# Substitutions in a nanobody against a tail fiber assembly protein

The target was a tail fiber assembly protein from Enterobacteriaceae.

Target sequence: MNYWFSPKNNAFYPVALKESYEAAGSLPDDIIDVSDDIFIEFSGTPPEGKTRSVGADSMPCWEDLPVESLSKEELKAQARRLRDYLLKPLIK

Starting nanobody, numbered sequentially along the chain: DVQLVESGGGSVQAGGSLRLSCAASGKTYSIKTMGWFRQAPGKEREGVAAGYPNVPLTYYADSVKGRFTVSLDNAENTVYLQMNSLKPEDTALYYCAAADKYLPYPSRPEDYDYWGQGTQVTVSS

Predicted structure:
Amino acid sequence: MNYWFSPKNNAFYPVALKESYEAAGSLPDDIIDVSDDIFIEFSGTPPEGKTRSVGADSMPCWEDLPVESLSKEELKAQARRLRDYLLKPLIK
Amino acid sequence: DVQLVESGGGSVQAGGSLRLSCAASGKTYSIKTMGWFRQAPGKEREGVAAGYPNVPLTYYADSVKGRFTVSLDNAENTVYLQMNSLKPEDTALYYCAAADKYLPYPSRPEDYDYWGQGTQVTVSS
Repeated sequence: MNYWFSPKNNAFYPVALKESYEAAGSLPDDIIDVSDDIFIEFSGTPPEGKTRSVGADSMPCWEDLPVESLSKEELKAQARRLRDYLLKPLIK
Repeated sequence: DVQLVESGGGSVQAGGSLRLSCAASGKTYSIKTMGWFRQAPGKEREGVAAGYPNVPLTYYADSVKGRFTVSLDNAENTVYLQMNSLKPEDTALYYCAAADKYLPYPSRPEDYDYWGQGTQVTVSS
């Protein structure tokens, strides 16, 4: 295994950098081994509207972003959609 | 098969700030270490700062700690070096470098696979 994941820190740790983490005192005590495929999928840029979170199995997963975390462009798009919605009759 | 292009160099008075950028292109998914180096005339190339894409670890040379900050924008494949409180001793040609593996000693220039052309930083007193 080339990577660790810390559920507490929601972060990945390359095993090759173990000495660097130990020298800095920054290696968490809850690390678990994860596959290269898990690192590749979850360590980079999230899918649009998603953020990395920790699932019930202590593994990384994608969750929907809360509204308050949306980018300026996402917030502008959301506001435009809401404006368009409010200009139409509401139906239950 | 990675190309690195530095920008943001220039002249500034002592105490000033500059922000360097290094844009990476090509097979950037293979990059595991990115570093900043500098070389003044007649001196050896020295490691300044380094980071690791998607990993919470950074390196700084003692001479720049607290003044320089490295950051990575993985969506743009770009590494930045924010240089504050600049001194005449910081005058050098600054290079961006990248490696296809995690480097535990990221200040060693011989371990890096790809290099940019450099951008000049000149700090006048």

All structures and binding effects here were computed, not measured in a lab.

## 1. Y52->P

Against the starting design, the Y52->P variant lost on predicted affinity. Proline at this CDR2 position still touched target L17, as tyrosine had, but the pose shifted. Binder V55, P56 and T58 made new contacts, while binder L57 left target L17 and Y21, and binder Y102 stopped packing against target Y3. Proline's rigid backbone or small size may have unsettled the loop.

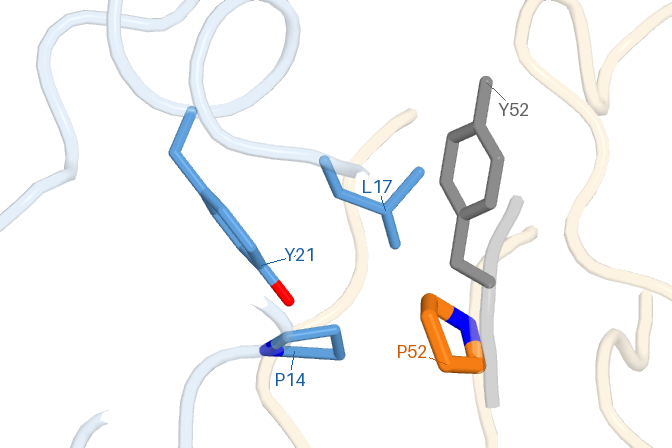
Y52->P near target P14, L17 and Y21, with the old side chain gray, the new one orange and target residues blue. Here and below, any dashes link polar atoms that lie close in one sampled model; only those that persist from model to model count as bonds in the text.

## 2. L103->A

With L103->A, the modelled interaction was reinforced relative to the starting design. Leucine and alanine at this CDR3 position both only grazed target L17. The gains came elsewhere: the backbone of binder P56 hydrogen-bonded to target Y21, and binder Y105 to target E19. Trimming a little-used side chain may have let the loops settle better. This became the best design so far, and A103 was carried forward.

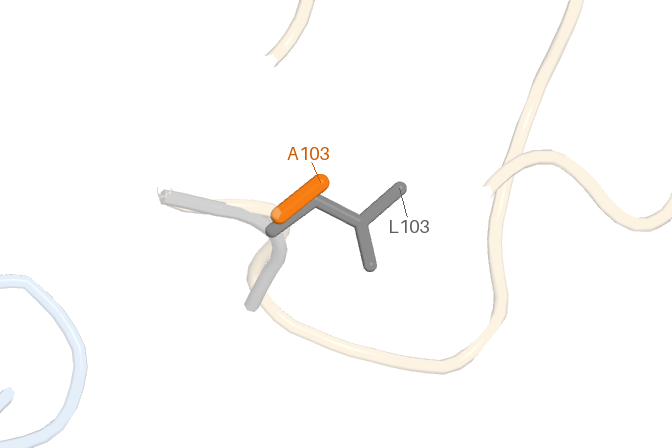
L103->A, with no target residue close enough to be drawn.

## 3. L57->F

The L57->F variant was predicted to bind much less avidly than the best design so far. In CDR2, leucine had rested against target L17 and Y21. Phenylalanine kept Y21 but traded L17 for target S20 and A24. The pose moved, and binder P56 lost its hydrogen bond to Y21. The ring probably could not fit where the branched leucine had.

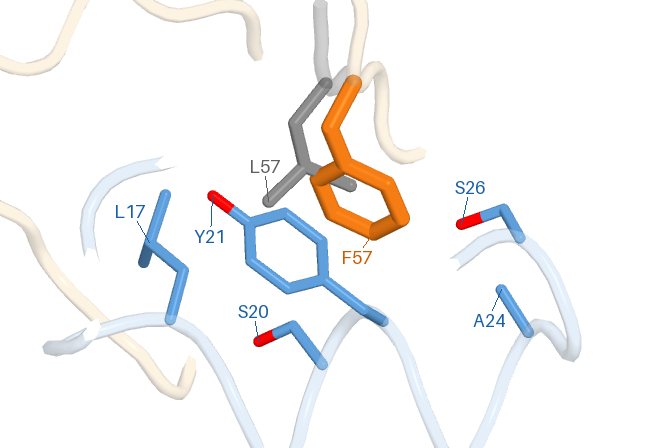
L57->F with target L17, S20, Y21, A24 and S26.

## 4. N54->I

With N54->I in the binder, predicted affinity fell sharply. Asparagine in CDR2 had lain against target S43, whereas the isoleucine variant could not be placed reliably. A branched hydrophobic residue may suit that polar neighbor poorly, or the loop may need asparagine's backbone flexibility.

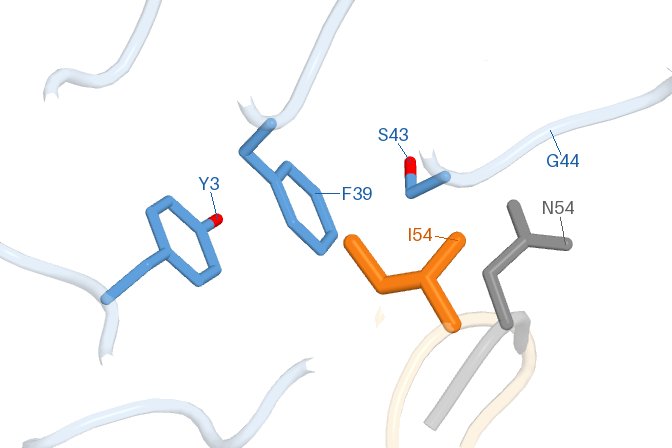
N54->I overlaid on the earlier pose, near target F39, S43 and G44.

## 5. P56->L

Against the best design so far, P56->L lost on computed affinity. Leucine in CDR2 preserved the contact with target A11 and the backbone hydrogen bond to target Y21, but gave up proline's packing on target Y13. The bond from binder Y105 to target E19 also disappeared. Proline's compact ring likely fitted Y13 better, as such rings often do against aromatics.

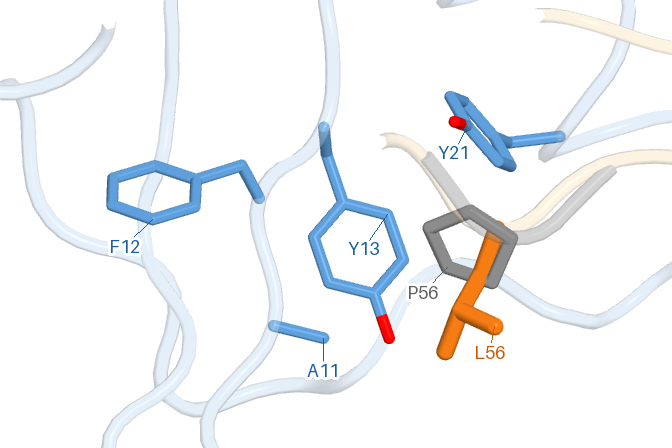
P56->L with target A11, F12, Y13 and Y21.

## 6. Y52->E

Y52->E severely undermined the predicted interaction. Tyrosine had covered target L17, and with glutamate no dependable pose emerged. Placing a charge against a leucine costs hydration and offers little in return, which plausibly explains the loss.

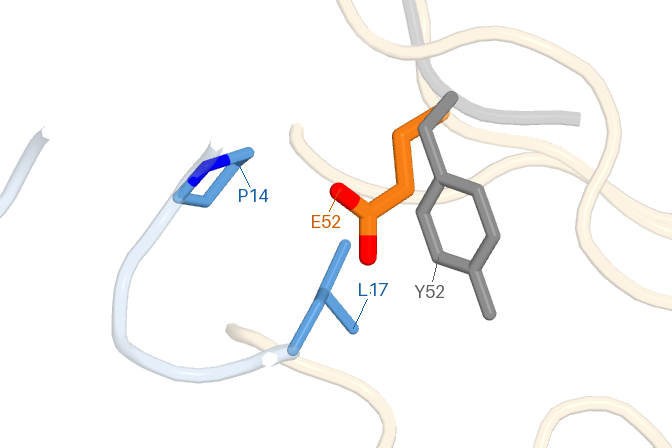
Y52->E overlaid on the earlier pose, near target P14 and L17.

## 7. Y102->F

The Y102->F variant was expected to bind far less avidly than the best design so far. This CDR3 tyrosine had packed against target Y3, P14, A16 and L17 while hydrogen-bonding to Y3. Phenylalanine lacks only the hydroxyl, yet the complex could no longer be modelled with confidence. That suggested the hydrogen bond was an important anchor.

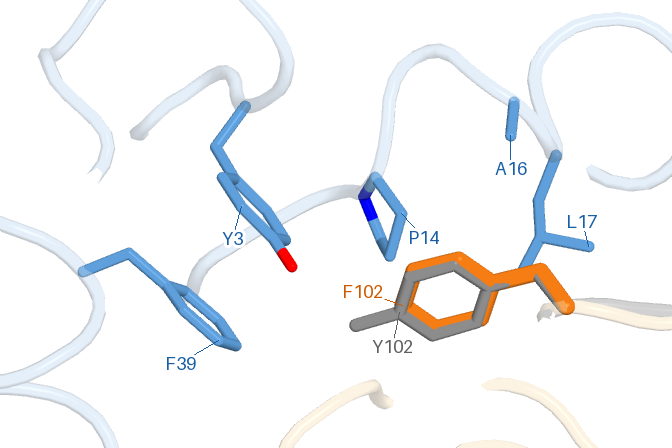
Y102->F overlaid on the earlier pose, among target Y3, P14, A16 and L17.

## 8. Y102->R

When the binder carried Y102->R, its computed affinity dropped steeply. Tyrosine's contacts around target Y3 gave way to an uncertain pose. Arginine can donate hydrogen bonds, but it is long, flexible and charged, presumably a poor match for the nonpolar target P14, A16 and L17.

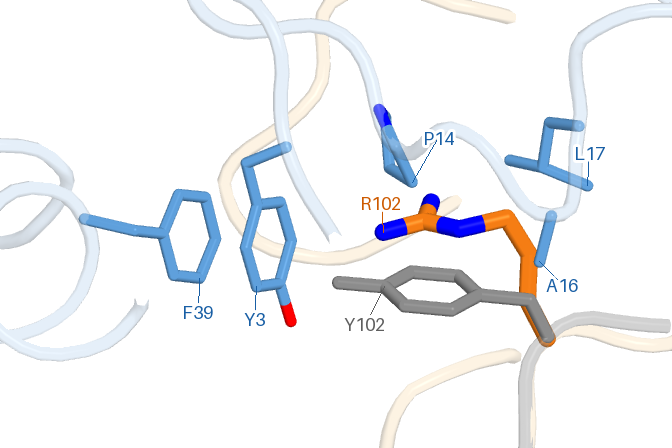
Y102->R on the earlier pose, beside target Y3, P14, A16 and L17.

## 9. Y102->D

Y102->D lost heavily to the best design so far on predicted affinity. No trustworthy binding arrangement was found. Aspartate was probably too short to reach target Y3 as tyrosine had, and it would bring a charge to a largely hydrophobic patch.

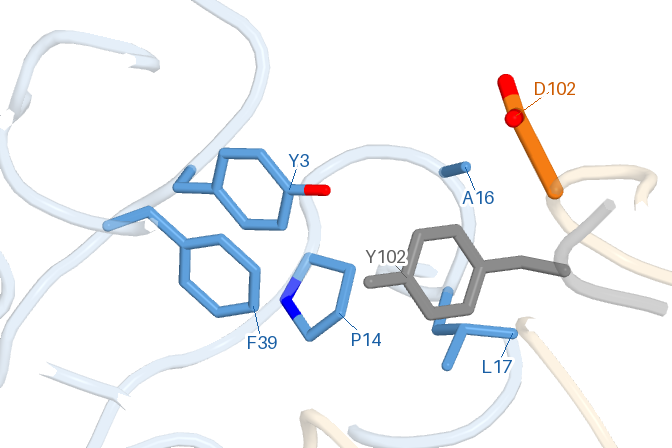
Y102->D superimposed on the earlier pose, with target Y3, P14, A16 and L17.

## 10. P104->Y

With P104->Y, the modelled interaction was badly weakened. Proline in CDR3 had made a backbone hydrogen bond to target S20, and the tyrosine variant had no convincing pose. The large ring may have been too bulky for the space beside S20.

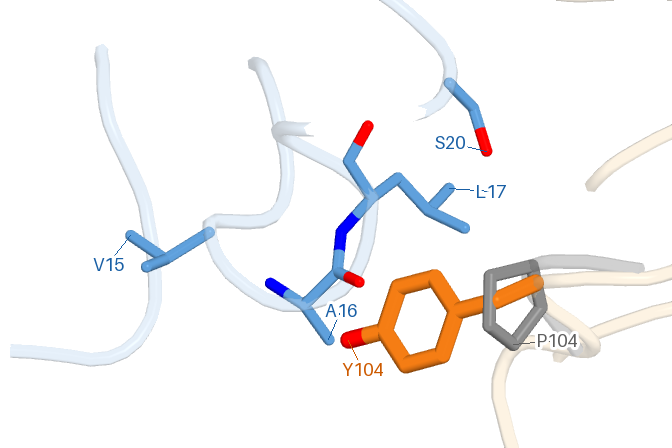
P104->Y overlaid on the earlier pose, near target A16, L17 and S20.

## 11. Y102->N

The Y102->N variant was predicted to bind much more weakly than the best design so far. Its placement on the target was again unclear. Asparagine can hydrogen-bond without carrying a charge, but it apparently could not replace tyrosine's reach to target Y3 or its broad packing surface.

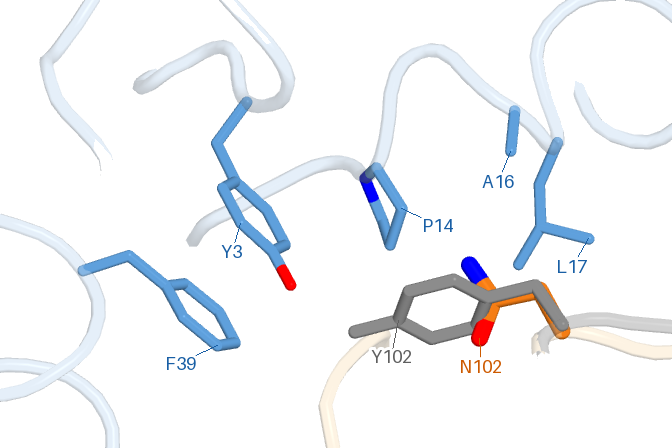
Y102->N on the earlier pose, next to target Y3, P14, A16 and L17.

## 12. Y102->L

With Y102->L in place, expected affinity plunged. Leucine might seem suited to target P14, A16 and L17, but it cannot hydrogen-bond to target Y3, and no reliable complex resulted. Taken together, the substitutions here suggested that the site needed both tyrosine's ring and its hydroxyl.

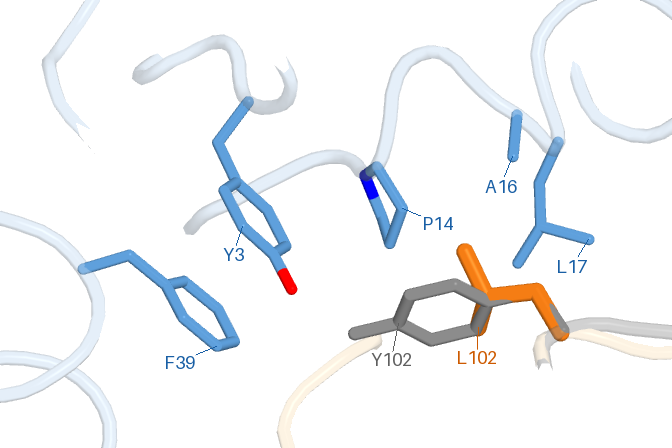
Y102->L overlaid on the earlier pose, with target Y3, P14, A16 and L17.

## 13. P104->V

Against the best design so far, P104->V won on predicted affinity by a wide margin. Valine only brushed target A16, L17 and S20. Proline's backbone hydrogen bond to S20 was gone, as was the bond from binder Y105 to target E19, so the contacts did not explain the gain. Perhaps valine relaxed CDR3 while staying small enough to fit, unlike tyrosine. V104 was carried forward alongside A103.

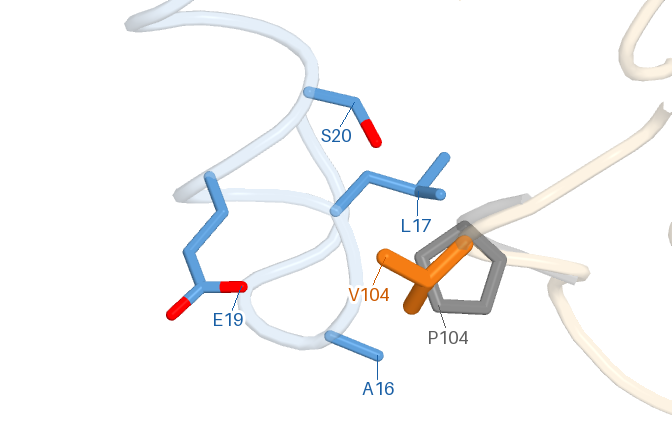
P104->V with target A16, L17, E19 and S20.

## 14. K32->R

K32->R left the predicted interaction essentially undisturbed. Both lysine and arginine at this CDR1 position made only glancing contact with target Y3. Exchanging long, positive side chains at the edge of the interface seemed to matter little, and K32 stayed.

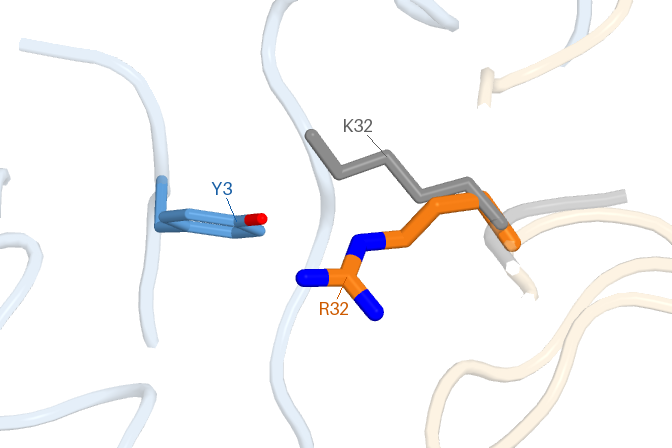
K32->R near target Y3.

## 15. V55->T

The V55->T variant was expected to bind far less tightly than the best design so far. By this point, valine in CDR2 nestled against target F12, P14 and F39. Threonine kept P14 and formed hydrogen bonds to target Y21 and the F12 backbone, but no longer packed on either phenylalanine.

The pose shifted, bringing binder N54 against target F39 and binder L57 against target S20. It also broke the hydrogen bonds from binder P56 to target Y21 and from binder Y102 to target Y3. Threonine is about valine's size, so its polarity was the likely problem: the new bonds apparently did not repay what was displaced.

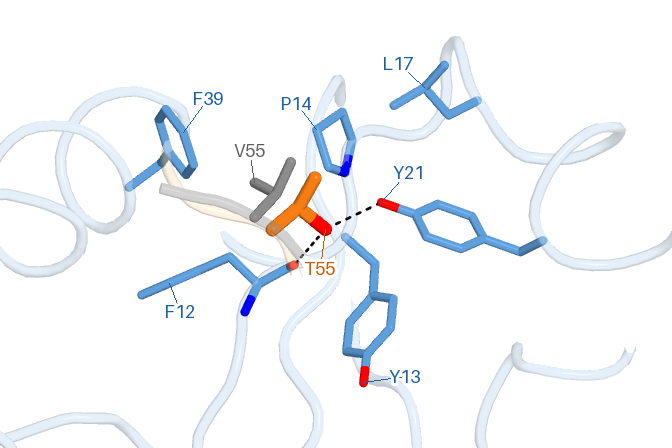
V55->T with target F12, P14, Y21 and F39.

## 16. Y52->F

With Y52->F, the binder's computed affinity held about steady. Phenylalanine packed against target L17 just as tyrosine had. Given the proline and glutamate results, the ring seemed to be what counted here, and the hydroxyl was dispensable, unlike at binder position 102. Y52 was retained.

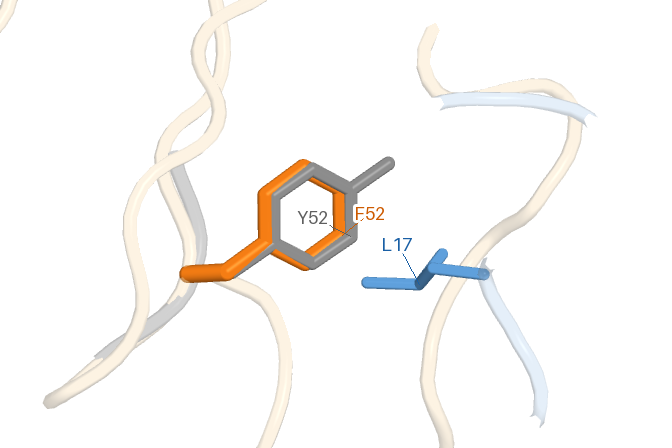
Y52->F beside target L17.

## The resulting design and what the target wants

The best design overall was L103->A/P104->V, with a confidently modelled interface and much stronger predicted binding than the start.

Final sequence: DVQLVESGGGSVQAGGSLRLSCAASGKTYSIKTMGWFRQAPGKEREGVAAGYPNVPLTYYADSVKGRFTVSLDNAENTVYLQMNSLKPEDTALYYCAAADKYAVYPSRPEDYDYWGQGTQVTVSS

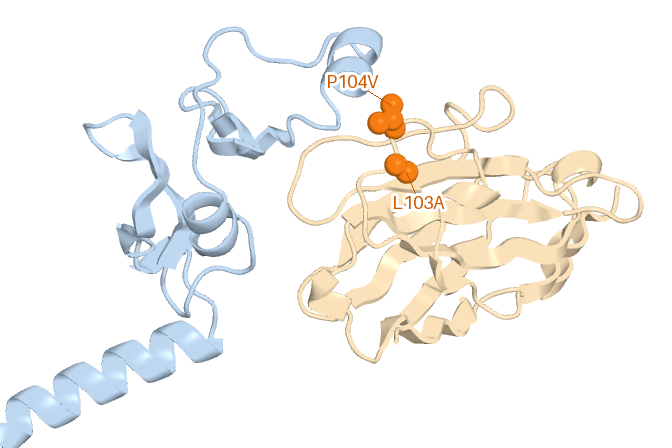
The whole final complex, with the target pale blue, the binder pale orange and the side chains that differ from the start as orange spheres.

The predictions favored an interface carried by CDR2 and binder Y102. Position 102 needed tyrosine, hydrogen-bonding to target Y3 and covering target P14, A16 and L17. In CDR2, they favored an aromatic ring at 52 against target L17, asparagine at 54 by target S43, and nonpolar valine at 55 against target F12, P14 and F39. Proline suited 56, against target A11 and Y13 with its backbone bonded to target Y21, and leucine suited 57, against target L17 and Y21.

The predicted gains came from CDR3 positions that made only light contact in the end, with compact, nonpolar alanine at 103 and valine at 104. The computed results argued against replacing Y102, putting charge or proline at 52, adding polarity at 55, using isoleucine at 54 or leucine at 56, and placing large rings at 57 or 104. They also favored preserving the hydrophobic fit and the bond to target Y3 over collecting extra hydrogen bonds.